Designing a minibinder for isopentenyl-diphosphate delta-isomerase

The target was isopentenyl-diphosphate delta-isomerase: MVEYVTLVNQNDEVIGEMEKMQAHELGLLHRAFSVFVFNSKNELLLQKRSSVKYHSSGLWTNTCCGHPRPDEEVKAAAKRRLKEEMGISCELNFKQTFLYKAKFGNGLTEHEVDHIFIAVYDGNVTPDPAEAEAYKWQPISQIKSEIKTNPEGFTFWFKEIINLF

The starting binder was: ARYRIEIEKNAQGRWAPTVLIRLGDDPDDDDPNGPIPYPVRVKPQKTYADALDKARDATLRIAERHQ

All structures and binding effects described here were computed rather than measured, and would need confirming by experiment.

1. The first design carried H66→L, in the binder's helix. H66 had rested against target L26 and hydrogen-bonded to its backbone. For this binder, the edit was predicted to be binding-neutral, and it was not kept. Leucine touched target L28 instead, and binder I21 lost contact with target L26. A new nonpolar contact may have roughly repaid these losses.

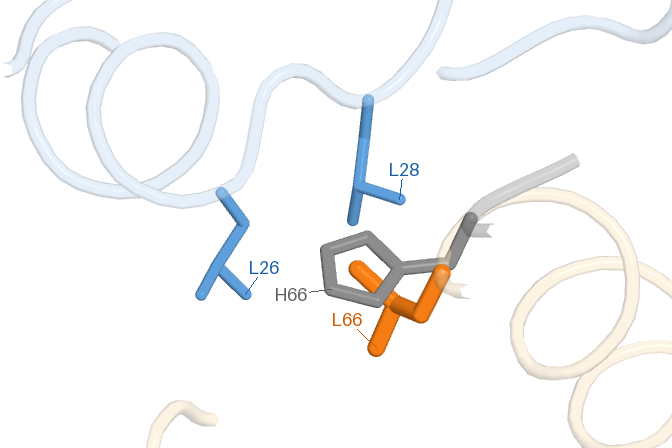
H66→L, with the old side chain in gray, the new one in orange, and target L26 and L28 in blue. Throughout, dashed lines are the polar contacts of just the one model drawn; the text goes by what most predictions agree on, which may be fewer bonds.

2. R65→Q replaced a helix arginine that lay against target N9, Q10 and L29. Once it was introduced, the modelled interaction strengthened greatly, and this became the best design so far. Glutamine stayed against target L29 and hydrogen-bonded to the backbone of V8 and L29. Its short, neutral amide, able both to donate and to accept hydrogen bonds, probably matched that exposed backbone better than arginine did.

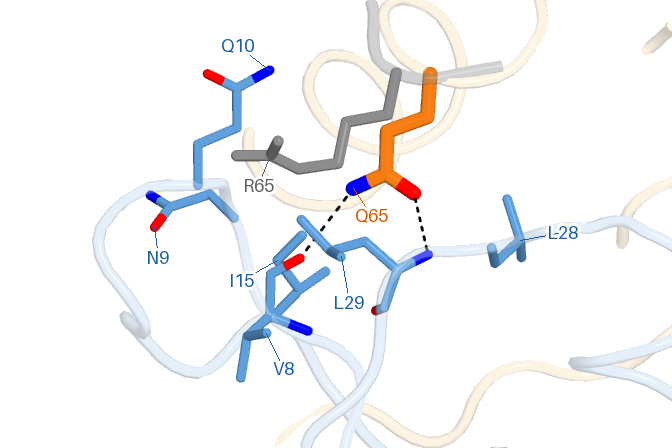
R65→Q beside target V8, N9, Q10 and L29.

3. Y38→P changed the binder's third strand, where tyrosine had touched target M18, Q22, E25 and L26 and hydrogen-bonded to E25. For this variant, the predicted strength of binding shrank sharply, so tyrosine stayed. Proline reached only target L26, which binder I21 no longer touched. Its small ring presumably could not cover the same surface, and its constrained backbone may also have disturbed the strand.

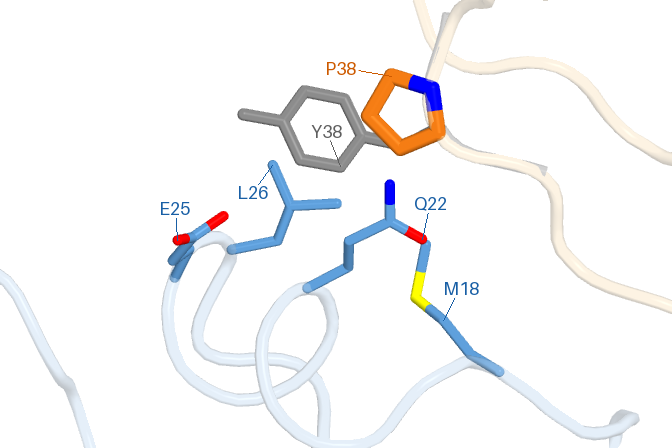
Y38→P with target M18, Q22, E25 and L26.

4. I62→N put an amide in place of a helix isoleucine that sat against target I15 and L28. The edit was computed to be highly unfavorable and was dropped. Asparagine could not be placed with confidence, so its contacts were unknown. One plausible cost was burying a polar group against two hydrophobic side chains.

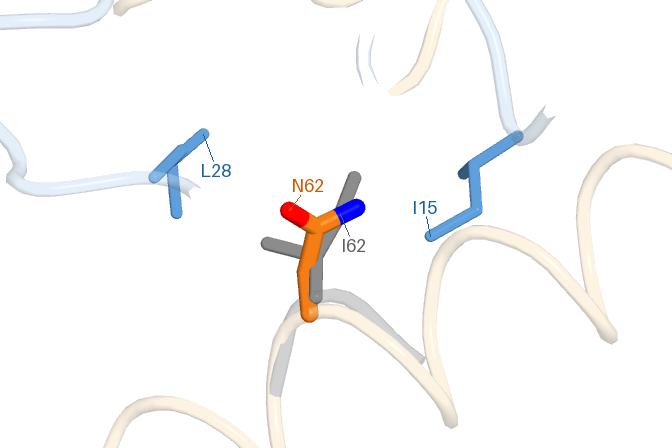
I62→N near target I15 and L28.

5. R61→V shortened a helix residue that had leaned on target I15. For this binder, the edit was predicted to help binding, and it was carried forward. Valine touched both N9 and I15 of the target, although binder I62 lost its own contact with I15. A compact nonpolar side chain probably suited this spot better than a long, flexible, charged one.

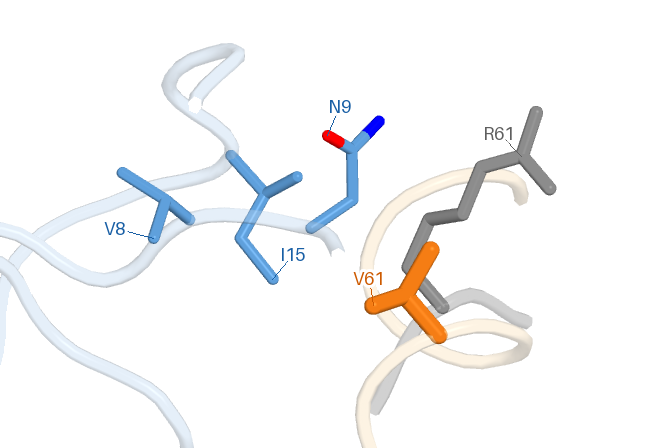
R61→V alongside target V8, N9 and I15.

6. This design combined R41→L and I62→K. In the third strand, R41 had touched target Y4 and E17, forming a salt bridge and a backbone-to-backbone hydrogen bond with E17, while I62 had touched target L28. With both edits introduced, the modelled interaction weakened greatly, and neither was kept. L41 retained all but the salt bridge, whereas K62 only grazed target L26, G27 and L28. The binder shifted, and among other changes its E64 gained a salt bridge to target K103 while its Q65 lost the bond to target V8. A charge beside hydrophobic L28 was a plausible cause, though this design could not separate the edits.

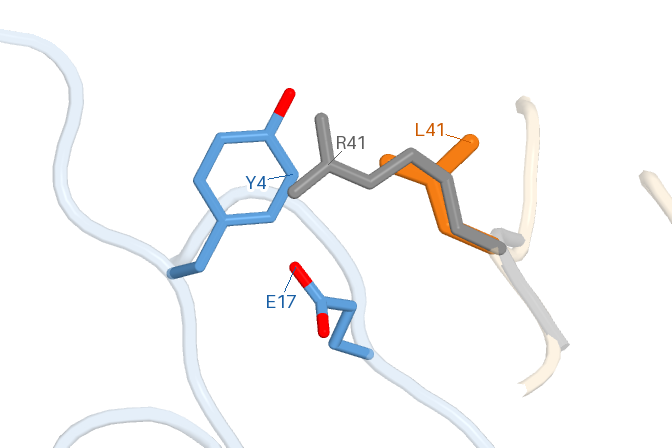
R41→L with target Y4 and E17.

7. V42→I came with Q65→V. Loop residue V42 had only brushed target I15 and G16, while Q65 had touched target L29 and bonded to the backbone of V8 and L29. For this variant, predicted binding strength fell, and the pair was discarded. I42 remained peripheral, V65 touched target L28, and binder H66 no longer rested against target L26. Valine's side chain cannot form hydrogen bonds, which may explain the decline, although neither edit was tested alone.

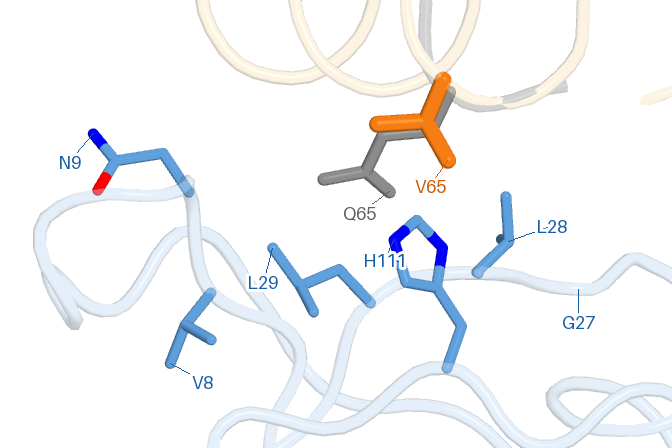
Q65→V among target V8, N9, L28 and L29.

8. H66→Y enlarged the ring that touched target L26 and bonded to its backbone. The edit had no clear computed effect, and histidine stayed. Tyrosine still lay against target L26 but made no hydrogen bond, suggesting, as leucine had, that this bond was dispensable.

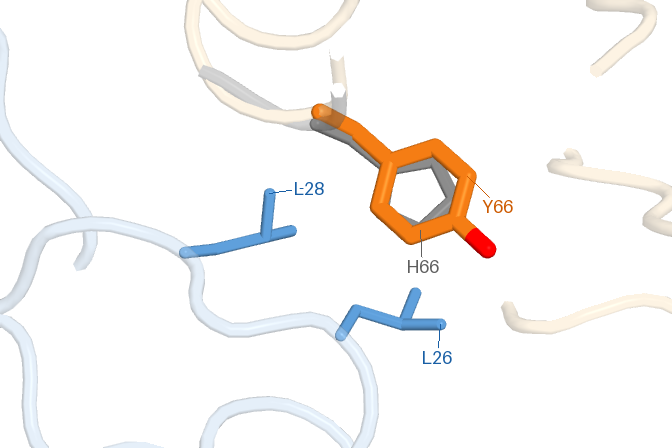
H66→Y next to target L26 and L28.

9. P39→Q altered a third-strand residue at the fringe of target E17, M18 and Q22. For this binder, the edit was predicted to be neutral and was not adopted. Q39 made a hydrogen bond through its backbone to target Q22, and binder Y38 gained close contact with target E25. These additions brought no evident benefit, perhaps because polar groups at an interface edge can bond just as well to water.

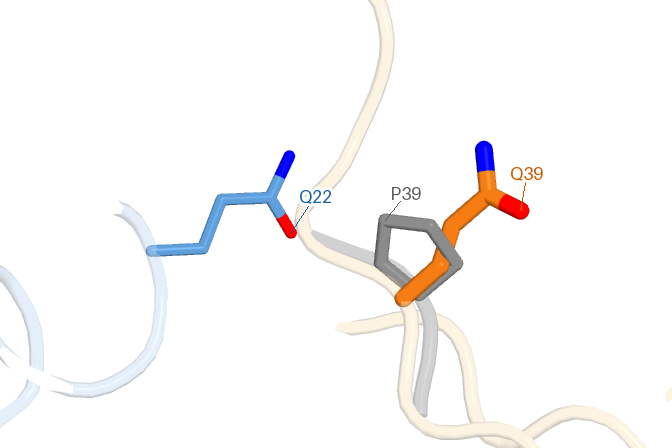
P39→Q beside target Q22.

10. L23→Y was paired with V61→N. Loop residue L23 had touched target L26, and V61 had touched target N9 and I15. Once both were introduced, the modelled interaction weakened, so the best design so far stood. Y23 still met target L26, but N61 met only I15. Binder Y38 lost its contact with target M18 and its bond to E25, and binder I21 parted from target L26. A polar amide beside I15 may have been costly, but the bulkier loop residue could also have contributed.

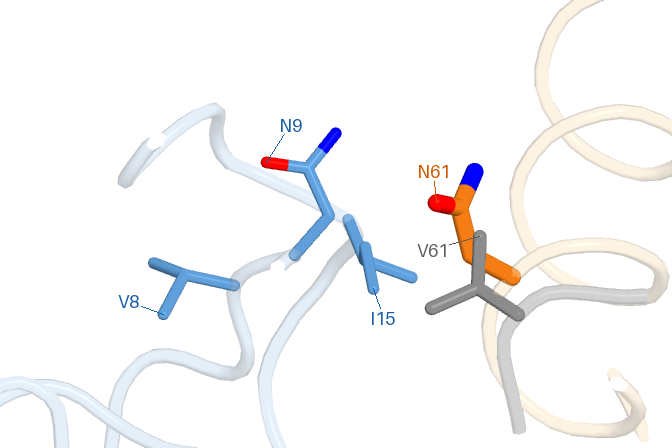
V61→N with target V8, N9 and I15.

11. I36→P was combined with H66→L. Loop residue I36 had made no lasting target contact, while H66 had touched target L26 and bonded to its backbone. For this variant, the predicted strength of binding grew, and both edits entered the best design so far. L66 lay against target L26 and L28, P36 made no steady contact, and binder I21 lost its hold on target L26. Leucine may have fitted the hydrophobic patch better here, or proline may have stiffened the loop. Since H66→L alone had been neutral in the starting binder, neither edit could take sole credit.

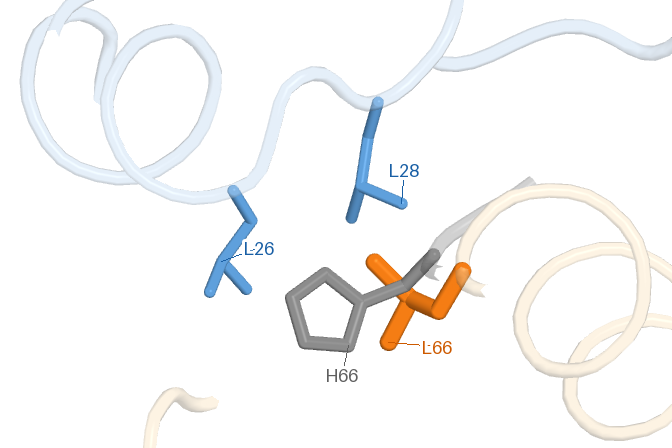
H66→L shown with target L26 and L28.

12. I62→E placed an acid where isoleucine had touched target L28. The edit was computed to be unfavorable and was left out. Glutamate still reached L28, but binder Y38 lost contact with target M18. Together with the asparagine and lysine designs, this suggested that the site preferred a hydrocarbon side chain to a polar or charged one.

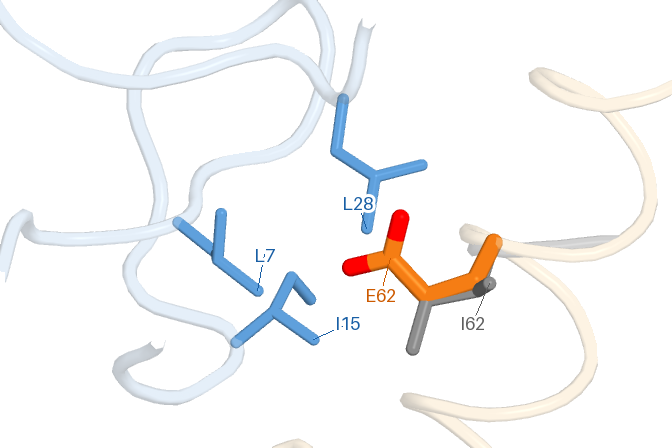
I62→E near target L7, I15 and L28.

13. A58→V added bulk to a helix residue resting on target I15. For this binder, the edit was predicted neither to help nor to hinder binding, and alanine remained. Valine touched the same target residue, so its extra methyl groups apparently fitted without finding a new partner.

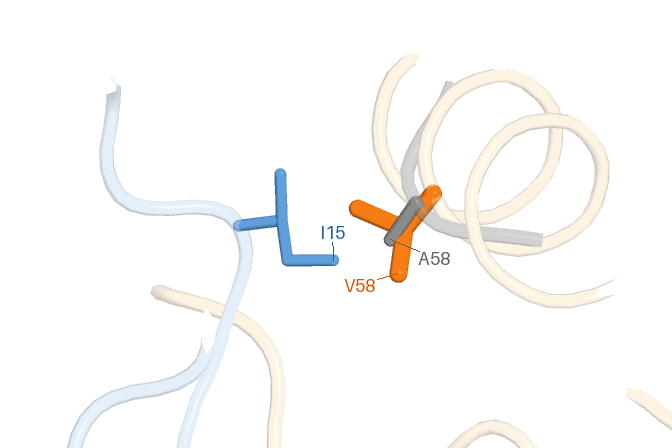
A58→V beside target I15.

14. L23→W put a large aromatic ring at the loop position that touched target L26. Once it was introduced, the modelled interaction persisted essentially unaltered, and leucine was retained. Tryptophan likewise touched only L26. This tolerance of bulk hinted that V61→N had been the costlier edit in design 10, though tryptophan was an imperfect stand-in for tyrosine.

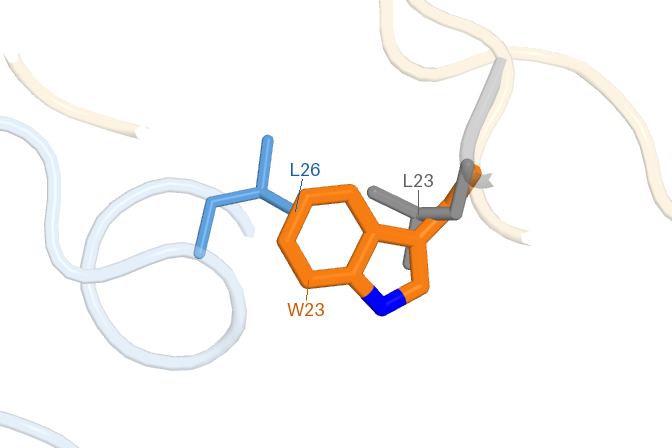
L23→W next to target L26.

15. V40→H came with A58→Q. Strand residue V40 had nestled against target L7 and M18, and A58 against target I15. For this variant, expected binding strength shrank, and both edits were dropped. H40 touched target L7, I15 and G16 and bonded to the I15 backbone, while binder Q58 and I62 also met I15. Neither H40 nor binder Y38 now touched target M18. Uncovering that methionine may have outweighed the gains, though the edits' separate effects were unknown.

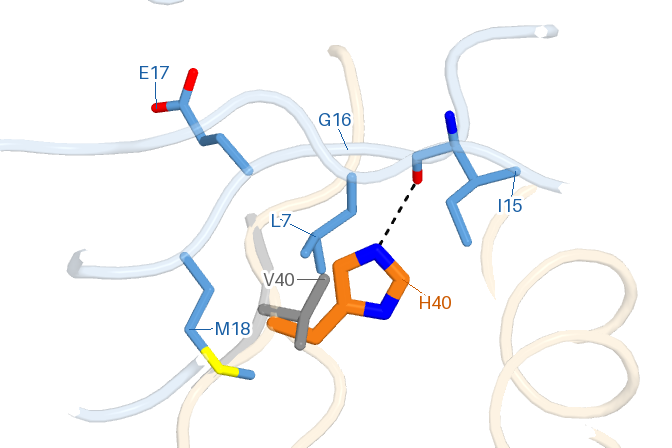
V40→H among target L7, I15, G16, E17 and M18.

16. R41→L, this time alone, replaced the arginine that touched target Y4 and held E17 by a salt bridge and a backbone hydrogen bond. The edit had no appreciable computed effect and was not kept. Leucine preserved everything except the salt bridge, which therefore seemed to add little. That pointed to I62→K as the likely source of the loss in design 6.

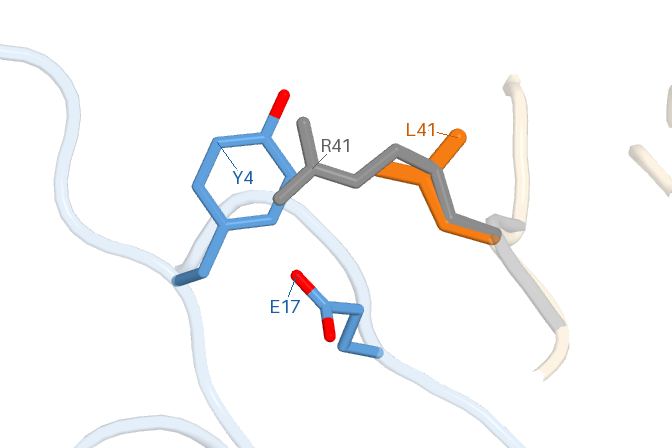
R41→L beside target Y4 and E17.

17. I21→M was joined with Q65→R. In the second strand, I21 had only skimmed target M18, L26 and L28, while Q65 had touched target L29 and bonded to the backbone of V8 and L29. For this binder, the pair was predicted to hinder binding severely and was rejected. M21 stayed marginal, and R65 touched target L29 without the hydrogen bonds. Binder Y38 lost its bond to target E25, and binder I62 and L66 parted from target L28 and L26, respectively. Reversing the edit of design 2 probably explained much of the decline, though methionine may have contributed.

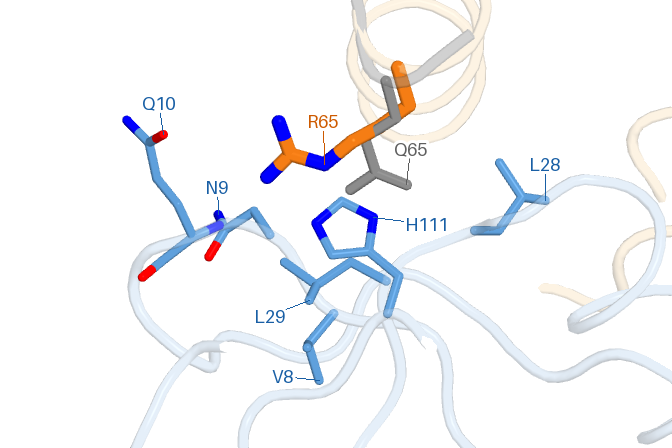
Q65→R with target V8, N9, Q10, L28 and L29.

18. R41→V put a short, branched residue in place of the arginine that touched target Y4 and paired with E17. Once it was introduced, the modelled interaction remained about the same, and arginine stayed. Valine gave up the salt bridge and target Y4 but kept the contact and backbone bond with E17. That bond, shared by every residue tried here, probably mattered more than the side chain.

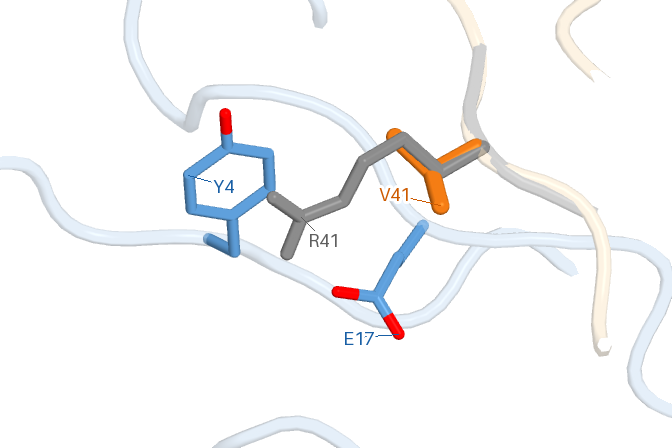
R41→V near target Y4 and E17.

The best design overall was design 11, which carried I36→P, R61→V, R65→Q and H66→L and was predicted to bind far better than the starting binder: ARYRIEIEKNAQGRWAPTVLIRLGDDPDDDDPNGPPPYPVRVKPQKTYADALDKARDATLVIAEQLQ

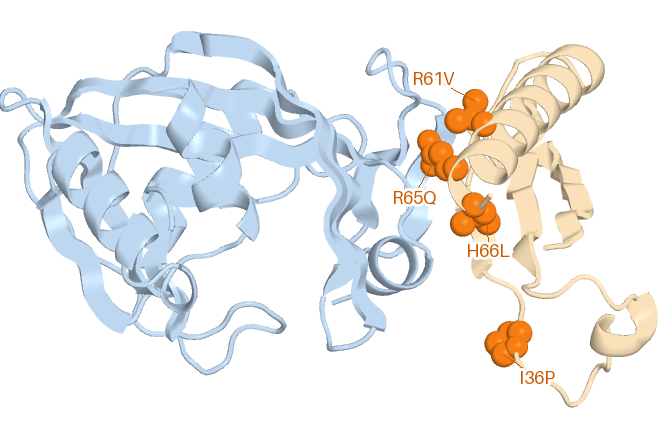
The final complex, with the target in pale blue, the binder in pale orange, and side chains that differ from the start as orange spheres.

Against this target, the predictions favored a helix and a strand that covered hydrophobic side chains while hydrogen-bonding to nearby backbone. On the binder's helix, they favored glutamine at 65 for the backbone of target V8 and L29, isoleucine at 62 against target L28, and compact, nonpolar valine at 61 against target N9 and I15. Leucine at 66, spanning target L26 and L28, was favored in company with proline at loop position 36. On the strand, they favored tyrosine at 38 across target M18, Q22, E25 and L26 and, less certainly, valine at 40 against target L7 and M18. Binder position 41 supplied a backbone bond to target E17 whether it held arginine, leucine or valine, and extra bulk at binder positions 23 or 58 brought no predicted gain. The predictions argued against polar or charged residues at 62, proline at 38 and arginine at 61 or 65. From paired edits only, they also cautioned against valine at 65, asparagine at 61, and histidine at 40 together with glutamine at 58.